Researcher: The target is a bacterial DUF4440 domain-containing protein, possibly just one domain of it: MGLKDGVNAAWDKALSPLFEEFSTEVQVQSVDKAATTVDPLYDEPVAEKVFTDPVMVHARVKLKKERLVLPGGEDIEIDGKVTVRSDELDAKGIALDIGSRVIFQSERYTVVHRETRAQVGEKFLLVRVAVVRETA

The starting design is an 81-residue minibinder: SKKEEERLIMKLILKIAAKAFLPMNKDFSEESDDKDERIRMFEVFAKGMREFVEESKGKIDKEVQEFLEELLEKIKKIVLQ

In silico complex, binder last:
Amino acid sequence: MGLKDGVNAAWDKALSPLFEEFSTEVQVQSVDKAATTVDPLYDEPVAEKVFTDPVMVHARVKLKKERLVLPGGEDIEIDGKVTVRSDELDAKGIALDIGSRVIFQSERYTVVHRETRAQVGEKFLLVRVAVVRETA
Amino acid sequence: SKKEEERLIMKLILKIAAKAFLPMNKDFSEESDDKDERIRMFEVFAKGMREFVEESKGKIDKEVQEFLEELLEKIKKIVLQ
Repeated sequence: MGLKDGVNAAWDKALSPLFEEFSTEVQVQSVDKAATTVDPLYDEPVAEKVFTDPVMVHARVKLKKERLVLPGGEDIEIDGKVTVRSDELDAKGIALDIGSRVIFQSERYTVVHRETRAQVGEKFLLVRVAVVRETA
Repeated sequence: SKKEEERLIMKLILKIAAKAFLPMNKDFSEESDDKDERIRMFEVFAKGMREFVEESKGKIDKEVQEFLEELLEKIKKIVLQ
């Protein structure tokens, strides 16, 4: 086992118990594009988006209203950030991307921005997203 | 040049590990400067990494084991500051 592979394996082994102890359960849903009906003239959903079934993941949730400047210079107000291990997302076959939904403490949040992933060697370790609470 | 490549890889991995550990530390604490929580998080992380090394004896190079131990010491210094 080479140096990069050994370091990545060690890092992954250490992250699992860290998340087990210091994270909480959330549910993640992705937009089911095949099931979401779109207006053929405007390429926009005719009705509410259709989401995949919820998948439980372990996440670190930090709820705090912040102002986020997007790459295009647009400002948005976000309600928090959510961090999940890349390995858990991959293992459970769920995407955590812009438009995904995070359900935490019975509240629904929409992912509006995906921040830089942490990488050790050739392995991406974490996915961090900014979320906005959905209005009822 | 193997030794030079190893130095560049080590420097890159230390930079990435420090960046990954620091953001993870903030994400795991609602208080930005909770030193006791940072220490507990480091101890859990270090235990997992040391268990990996122990379980992997005979399966990973001694140079990898020494690198991981050095990495843990450097992260510990950052956490204790």

What does the site look like?

Modeller: The target offers a largely hydrophobic helical surface, including Val7, Trp11, Leu15, Leu18, Phe19 and Phe22. Beside it are strands carrying Arg60, Arg117 and Arg128, and a loop running from Ala118 to Val120. The starting binder has no reliable placement on the target. All structures and binding effects here are computed estimates, untested by experiment.

Researcher: Is I16L/V44K, in the binder's first and second helices, expected to enhance or reduce affinity?

Modeller: It is expected to reduce it. One swap reshapes a hydrophobic side chain and the other introduces a charge. Neither design docks convincingly, so contacts cannot explain the loss. The start remains the working design.

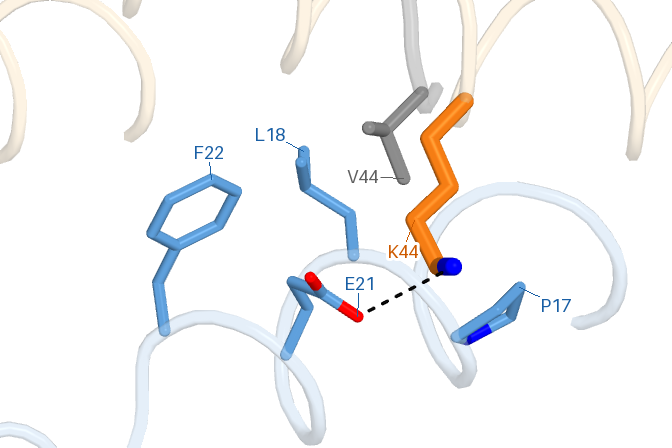
V44K is shown with the old side chain in gray, the new one in orange, and target Pro17, Leu18, Glu21 and Phe22 in blue. Only one of the repeated predictions is pictured each time, with dashes for its possible hydrogen bonds; the discussion ignores those that don't recur across predictions.

Researcher: I only have budget for variants that improve binding. Does D27I/E30K qualify?

Modeller: It doesn't; predicted binding goes down. The first helix loses two acidic side chains, which might suit an arginine-rich site poorly, but there is no dependable pose to support that inference.

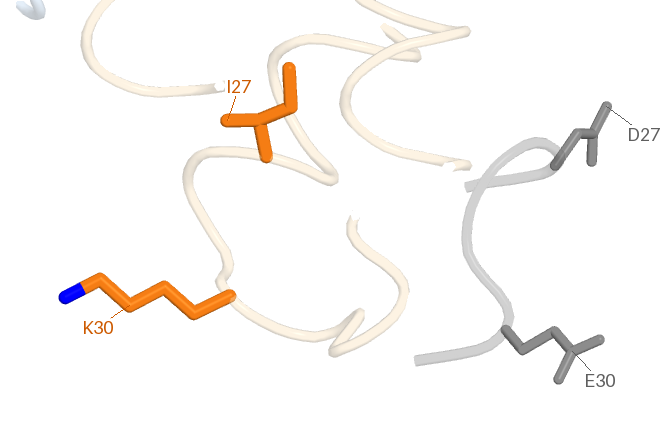
D27I/E30K is shown with the old binder laid onto the new pose and no target residue close enough to draw.

Researcher: Is V44K alone an improvement over the working design?

Modeller: No, it is predicted to be a step backward. Lysine here is therefore unfavorable even without I16L, though the placement is too uncertain to say why.

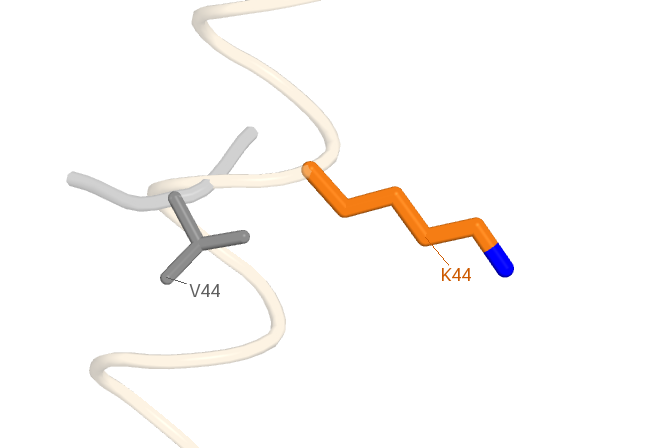
V44K is shown with the old binder overlaid on the new pose and no target residue within drawing range.

Researcher: Should I expect M41E to leave binding intact, or change it?

Modeller: Expect a change for the worse. A flexible hydrophobic side chain on the second helix becomes an acid. Burying that charge could be costly, but the models settle on no interface to check this against.

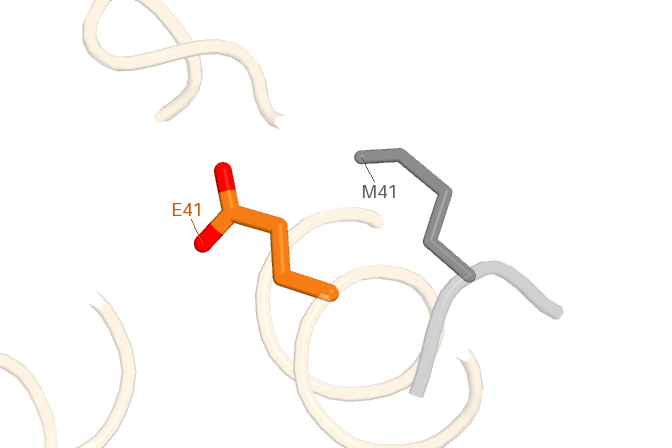
M41E is shown with the old binder laid onto the new pose and no target residue near enough to appear.

Researcher: Pick the word for predicted binding with V44M/I75L: stronger or weaker?

Modeller: Weaker. These swaps, in the second and third helices, both preserve hydrophobic character. Docking remains unresolved and neither can be blamed individually, so we keep the starting sequence.

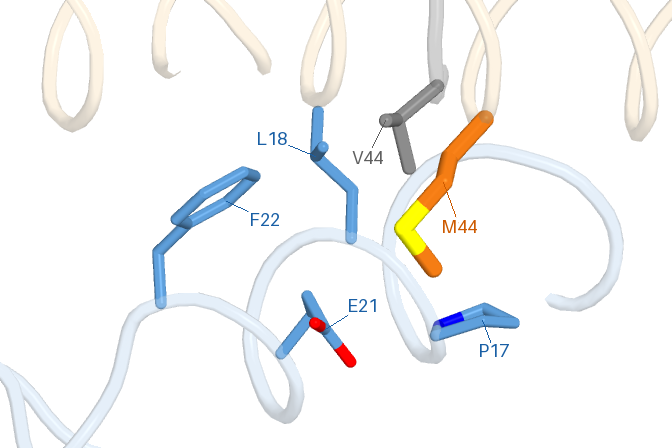
V44M is shown with target Pro17, Leu18, Glu21 and Phe22.

Researcher: Is P23A expected to be affinity-enhancing or affinity-reducing?

Modeller: Expected to be enhancing, by a large margin. The binder now takes a well-defined pose, with its Ala23 resting against target Ala118. Proline lacks the backbone amide hydrogen that helices use for hydrogen bonding, whereas alanine favors helices. The gain plausibly owes more to a regular first helix that fits the site than to that small contact. P23A enters the working design.

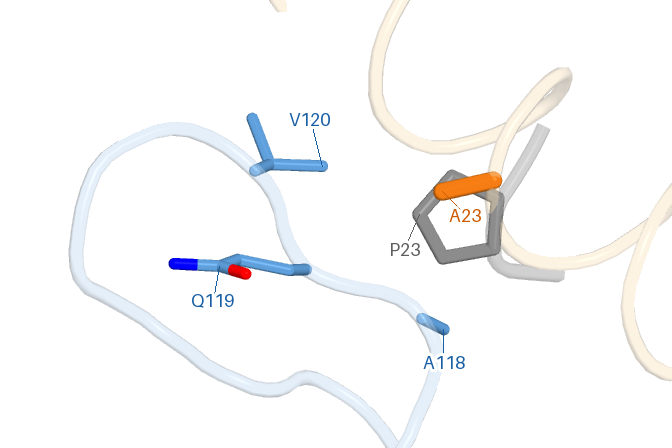
P23A is shown near target Ala118, Gln119 and Val120, with the old binder laid onto the new pose.

Researcher: Does I13Q/R40T earn a place in my budget?

Modeller: It doesn't; predicted binding falls sharply. Binder Ile13 lies against target Gly6 and Val7. Glutamine keeps those contacts, reaches target Leu3 and hydrogen-bonds to the Gly2 backbone. Binder Thr40 touches target Phe22, as the arginine does.

Elsewhere, binder Phe28 gains target Leu126, but binder Asp27 loses its backbone hydrogen bond with target Arg128, and binder Phe52 leaves target Met1. Those losses, or a polar amide on a nonpolar patch, may outweigh the new hydrogen bond. Neither swap is kept.

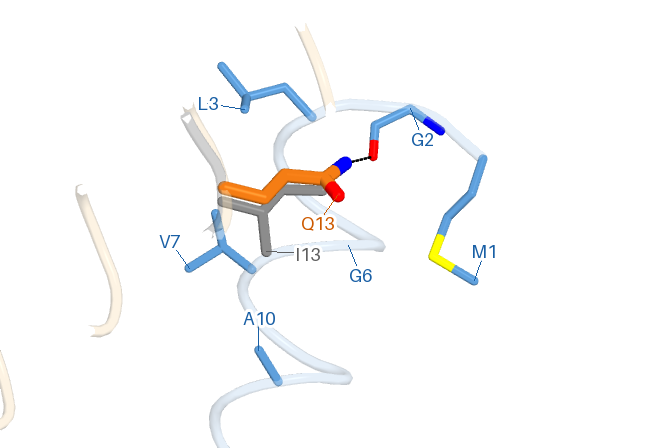
I13Q is shown with target Met1, Gly2, Leu3, Gly6, Val7 and Ala10.

Researcher: Is A17I/D27E an improvement over the working design?

Modeller: Yes, a predicted improvement. On the binder's first helix, Ala17 only grazes target Ala10 and Leu15, while isoleucine sits against both and also meets Trp11. Binder Glu27 keeps the aspartate's salt bridges to target Arg117 and Arg128, its backbone hydrogen bond and its contact with target Leu126, and adds target Ala118. Both larger side chains seem to extend their reach while preserving suitable chemistry. Their shares of the gain are unknown, and both carry forward.

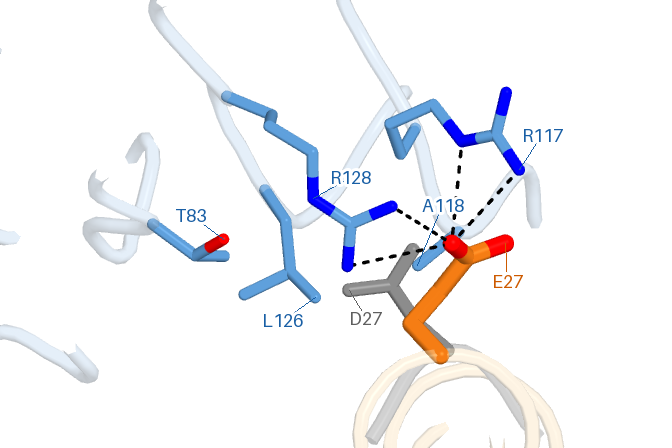
D27E is shown with target Thr83, Arg117, Ala118, Leu126 and Arg128.

Researcher: Should I expect N25Q/V44M to leave binding intact, or change it?

Modeller: Expect a change for the better. Binder Asn25 has no persistent partner, and glutamine just brushes target Phe19. Binder Val44 contacts target Leu18 and Phe22, whereas methionine lies across Pro17, Leu18 and Glu21. Binder Ile17, Lys19 and Phe21 also pick up target Val7, Val120 and Phe19, respectively, suggesting a snugger fit overall.

V44M also appears in an earlier losing pair, so its companion swap or the surrounding design seems to matter. Both swaps join the working design.

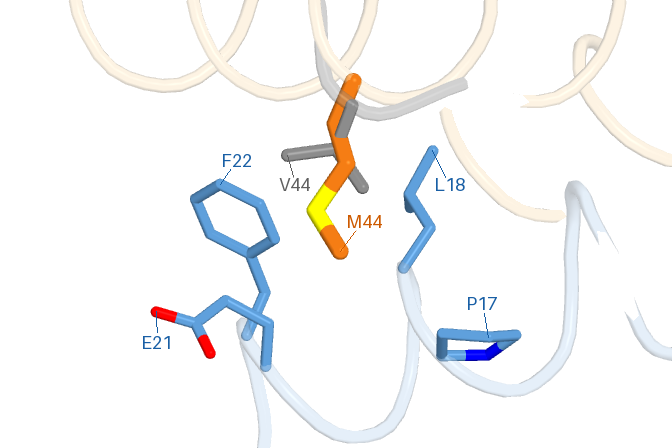
V44M is shown beside target Pro17, Leu18, Glu21 and Phe22.

Researcher: Stronger or weaker: which describes binding with M49L?

Modeller: Neither; it is predicted to be about equal. Either side chain on the second helix covers target Ala14. Binder Glu51 gains a salt bridge to target Lys13, while binder Ile17 slips off target Val7. Leucine appears to be an adequate substitute, but with no advantage the working design keeps methionine.

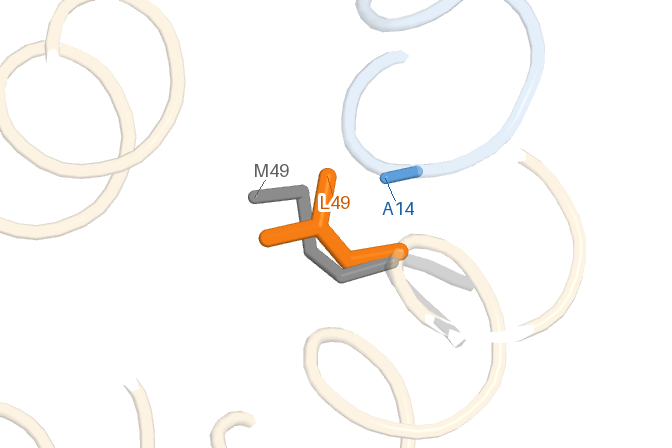
M49L is shown with target Ala14.

Researcher: Is Q25M/F52L expected to enhance or reduce affinity?

Modeller: Expected to reduce it. Binder Phe52, on the second helix, spans target Met1, Ala9, Ala10 and Lys13, while leucine reaches only Ala10 and Lys13. Binder Met25 loses the glutamine's light touch on target Phe19. Binder Ile17, Ala20 and Phe21 also separate from target Val7, Trp11 and Phe19, although binder Glu51 pairs with target Lys13. Either the missing ring or a looser first helix could be responsible, and the pair is dropped.

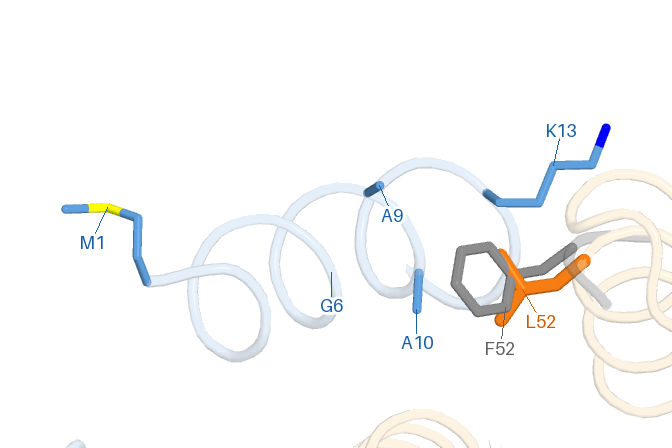
F52L is shown with target Met1, Gly6, Ala9, Ala10 and Lys13.

Researcher: If I pay only for better binding, does L12V/I13V qualify?

Modeller: It doesn't; predicted binding is flat. Binder Val12 still meets target Leu3, and binder Val13 still meets target Gly6 and Val7. Only the contact between binder Lys19 and target Val120 disappears. This part of the first helix apparently tolerates smaller hydrophobic residues, but the working design stays unchanged.

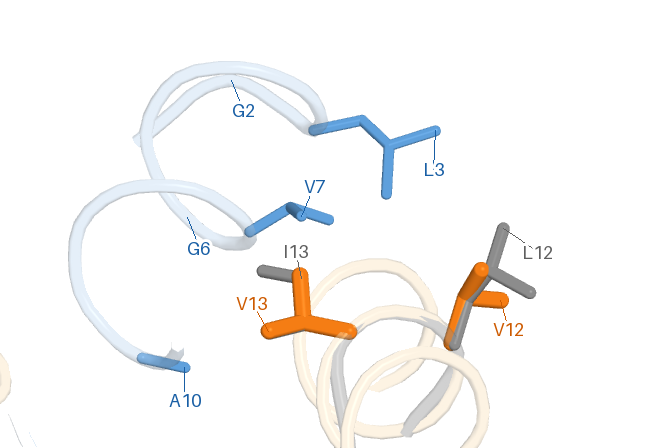
L12V/I13V is shown with target Gly2, Leu3, Gly6, Val7 and Ala10.

Researcher: Does Q25M/M44V improve on the working design?

Modeller: No, the prediction is a step backward. Binder Val44 retains target Pro17 and Leu18 but trades Glu21 for Phe22, and binder Met25 again has no lasting partner. The same first-helix contacts with target Val7, Trp11 and Phe19 vanish as with Q25M/F52L. That casts suspicion on the shared Q25M, though no step isolates it. The binder keeps Gln25 and Met44.

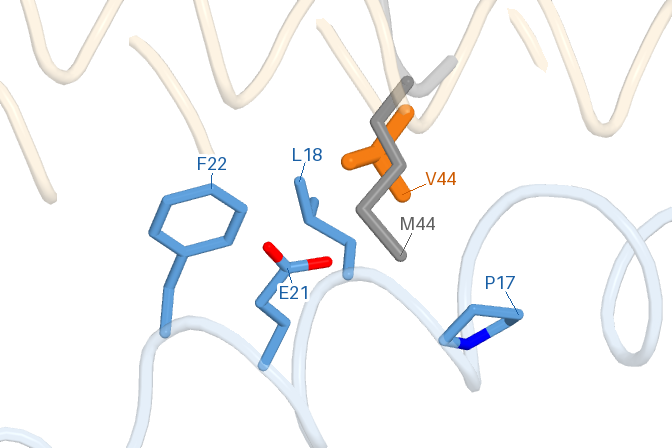
M44V is shown with target Pro17, Leu18, Glu21 and Phe22.

Researcher: Would A23W/E31W leave binding intact, or change it?

Modeller: It is predicted to change it, much for the worse. Binder Glu31 forms a salt bridge with target Arg128, a hydrogen bond with Thr83 and a backbone hydrogen bond with Lys62. Tryptophan exchanges these for packing against target Phe19, Arg60 and Thr83, and a backbone hydrogen bond with Arg60. Binder Trp23 reaches beyond target Ala118 to Trp11 and Gln119.

The whole binder shifts, gaining some contacts but pulling its Ile13 off target Gly6 and Val7, and its Ile17 off Val7. The bulky rings probably find new partners at the expense of the overall fit. Neither is kept.

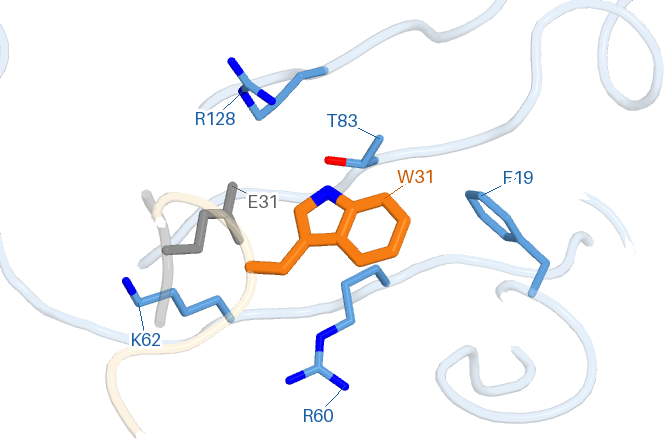
E31W is shown with target Phe19, Arg60, Lys62, Thr83 and Arg128.

Researcher: Pick the word for F28R/F45Y: stronger or weaker?

Modeller: Far weaker, as modelled. Binder Phe28, on the first helix, nestles among target Phe19, Phe22, Arg60 and Leu126, with a backbone hydrogen bond to Arg60. Arginine keeps only the packing against target Arg60, placing like charges together. On the second helix, binder Tyr45 retains the phenylalanine's contacts with target Ala14 and Leu15 but loses Leu18. Several first-helix contacts also rearrange. Lost hydrophobic packing and charge repulsion are likely causes, and both phenylalanines stay.

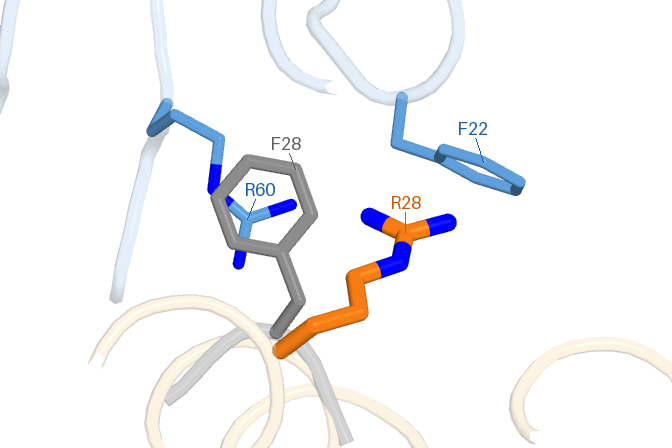
F28R is shown with target Phe22 and Arg60, with the old binder laid onto the new pose.

Researcher: Is E55R expected to be affinity-enhancing or affinity-reducing?

Modeller: Expected to be neither. Binder Glu55, on the second helix, forms a salt bridge with target Lys13, and arginine puts a like charge there instead. The contacts alone do not explain the tolerance. Perhaps water screens these flexible side chains at the edge of the interface. The working design keeps glutamate.

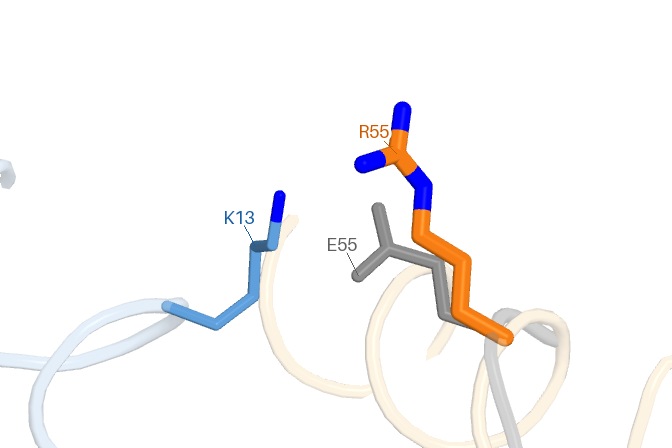
E55R is shown with target Lys13.

Researcher: Does F28V/F45Q qualify for my budget?

Modeller: It doesn't; predicted binding drops steeply, and the binder can no longer be placed reliably. Valine is much smaller than the ring that meets target Phe19, Phe22 and Leu126, and glutamine is polar where the other ring meets target Ala14, Leu15 and Leu18. No charge is added, which suggests that losing the phenylalanines is damaging even without repulsion. Their individual importance remains unresolved, and both swaps are discarded.

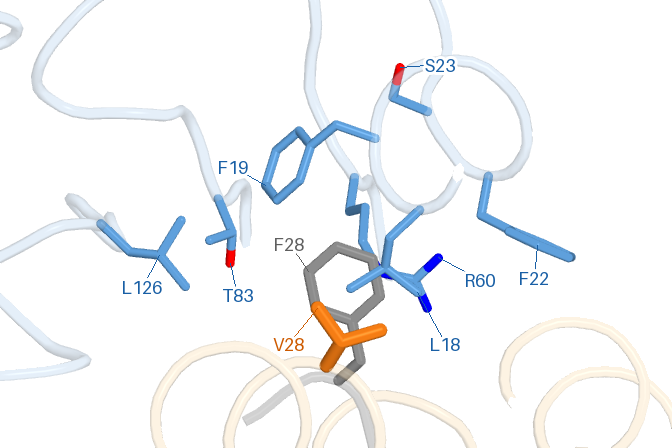
F28V is shown with target Leu18, Phe19, Phe22, Ser23, Arg60, Thr83 and Leu126.

Researcher: Which design comes out best overall?

Modeller: The one carrying A17I/P23A/N25Q/D27E/V44M. It has a confidently modelled interface and is predicted to bind far better than the start. Its sequence is: SKKEEERLIMKLILKIIAKAFLAMQKEFSEESDDKDERIRMFEMFAKGMREFVEESKGKIDKEVQEFLEELLEKIKKIVLQ

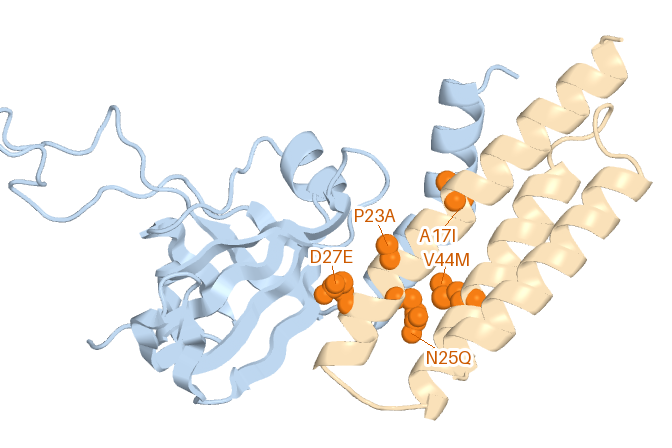
The final complex is shown with the target in pale blue, the binder in pale orange, and side chains that differ from the start as orange spheres.

Researcher: What does this target want from a binder?

Modeller: The predictions favor two helices presenting a broad hydrophobic face. On the binder's first helix, Ile17, Phe21 and Met24 cover the region around target Trp11, Leu15 and Phe19. On its second, Met41 and Met44 flank target Leu18, and binder Phe52 lies over target Ala10 and Lys13. Phenylalanines are favored as a pair at binder positions 28 and 45. The clearest single preference is for small, helix-friendly alanine over proline at binder position 23.

Next to that face, the models favor acids toward the target's arginines: binder Glu27, Glu30 and Glu31 meet target Arg117 or Arg128, and binder Glu37 meets target Arg60. Binder positions 12, 13 and 49 tolerate conservative hydrophobic swaps, and position 55 tolerates charge reversal.

In the starting design, the predictions disfavor glutamate at 41 and lysine at 44. From paired swaps, they also argue against tryptophans at 23 and 31, glutamine at 13 with threonine at 40, methionine at 25, and replacing the central phenylalanines. They favor added contact where it preserves both the hydrophobic fit and the pairing with the target's arginines.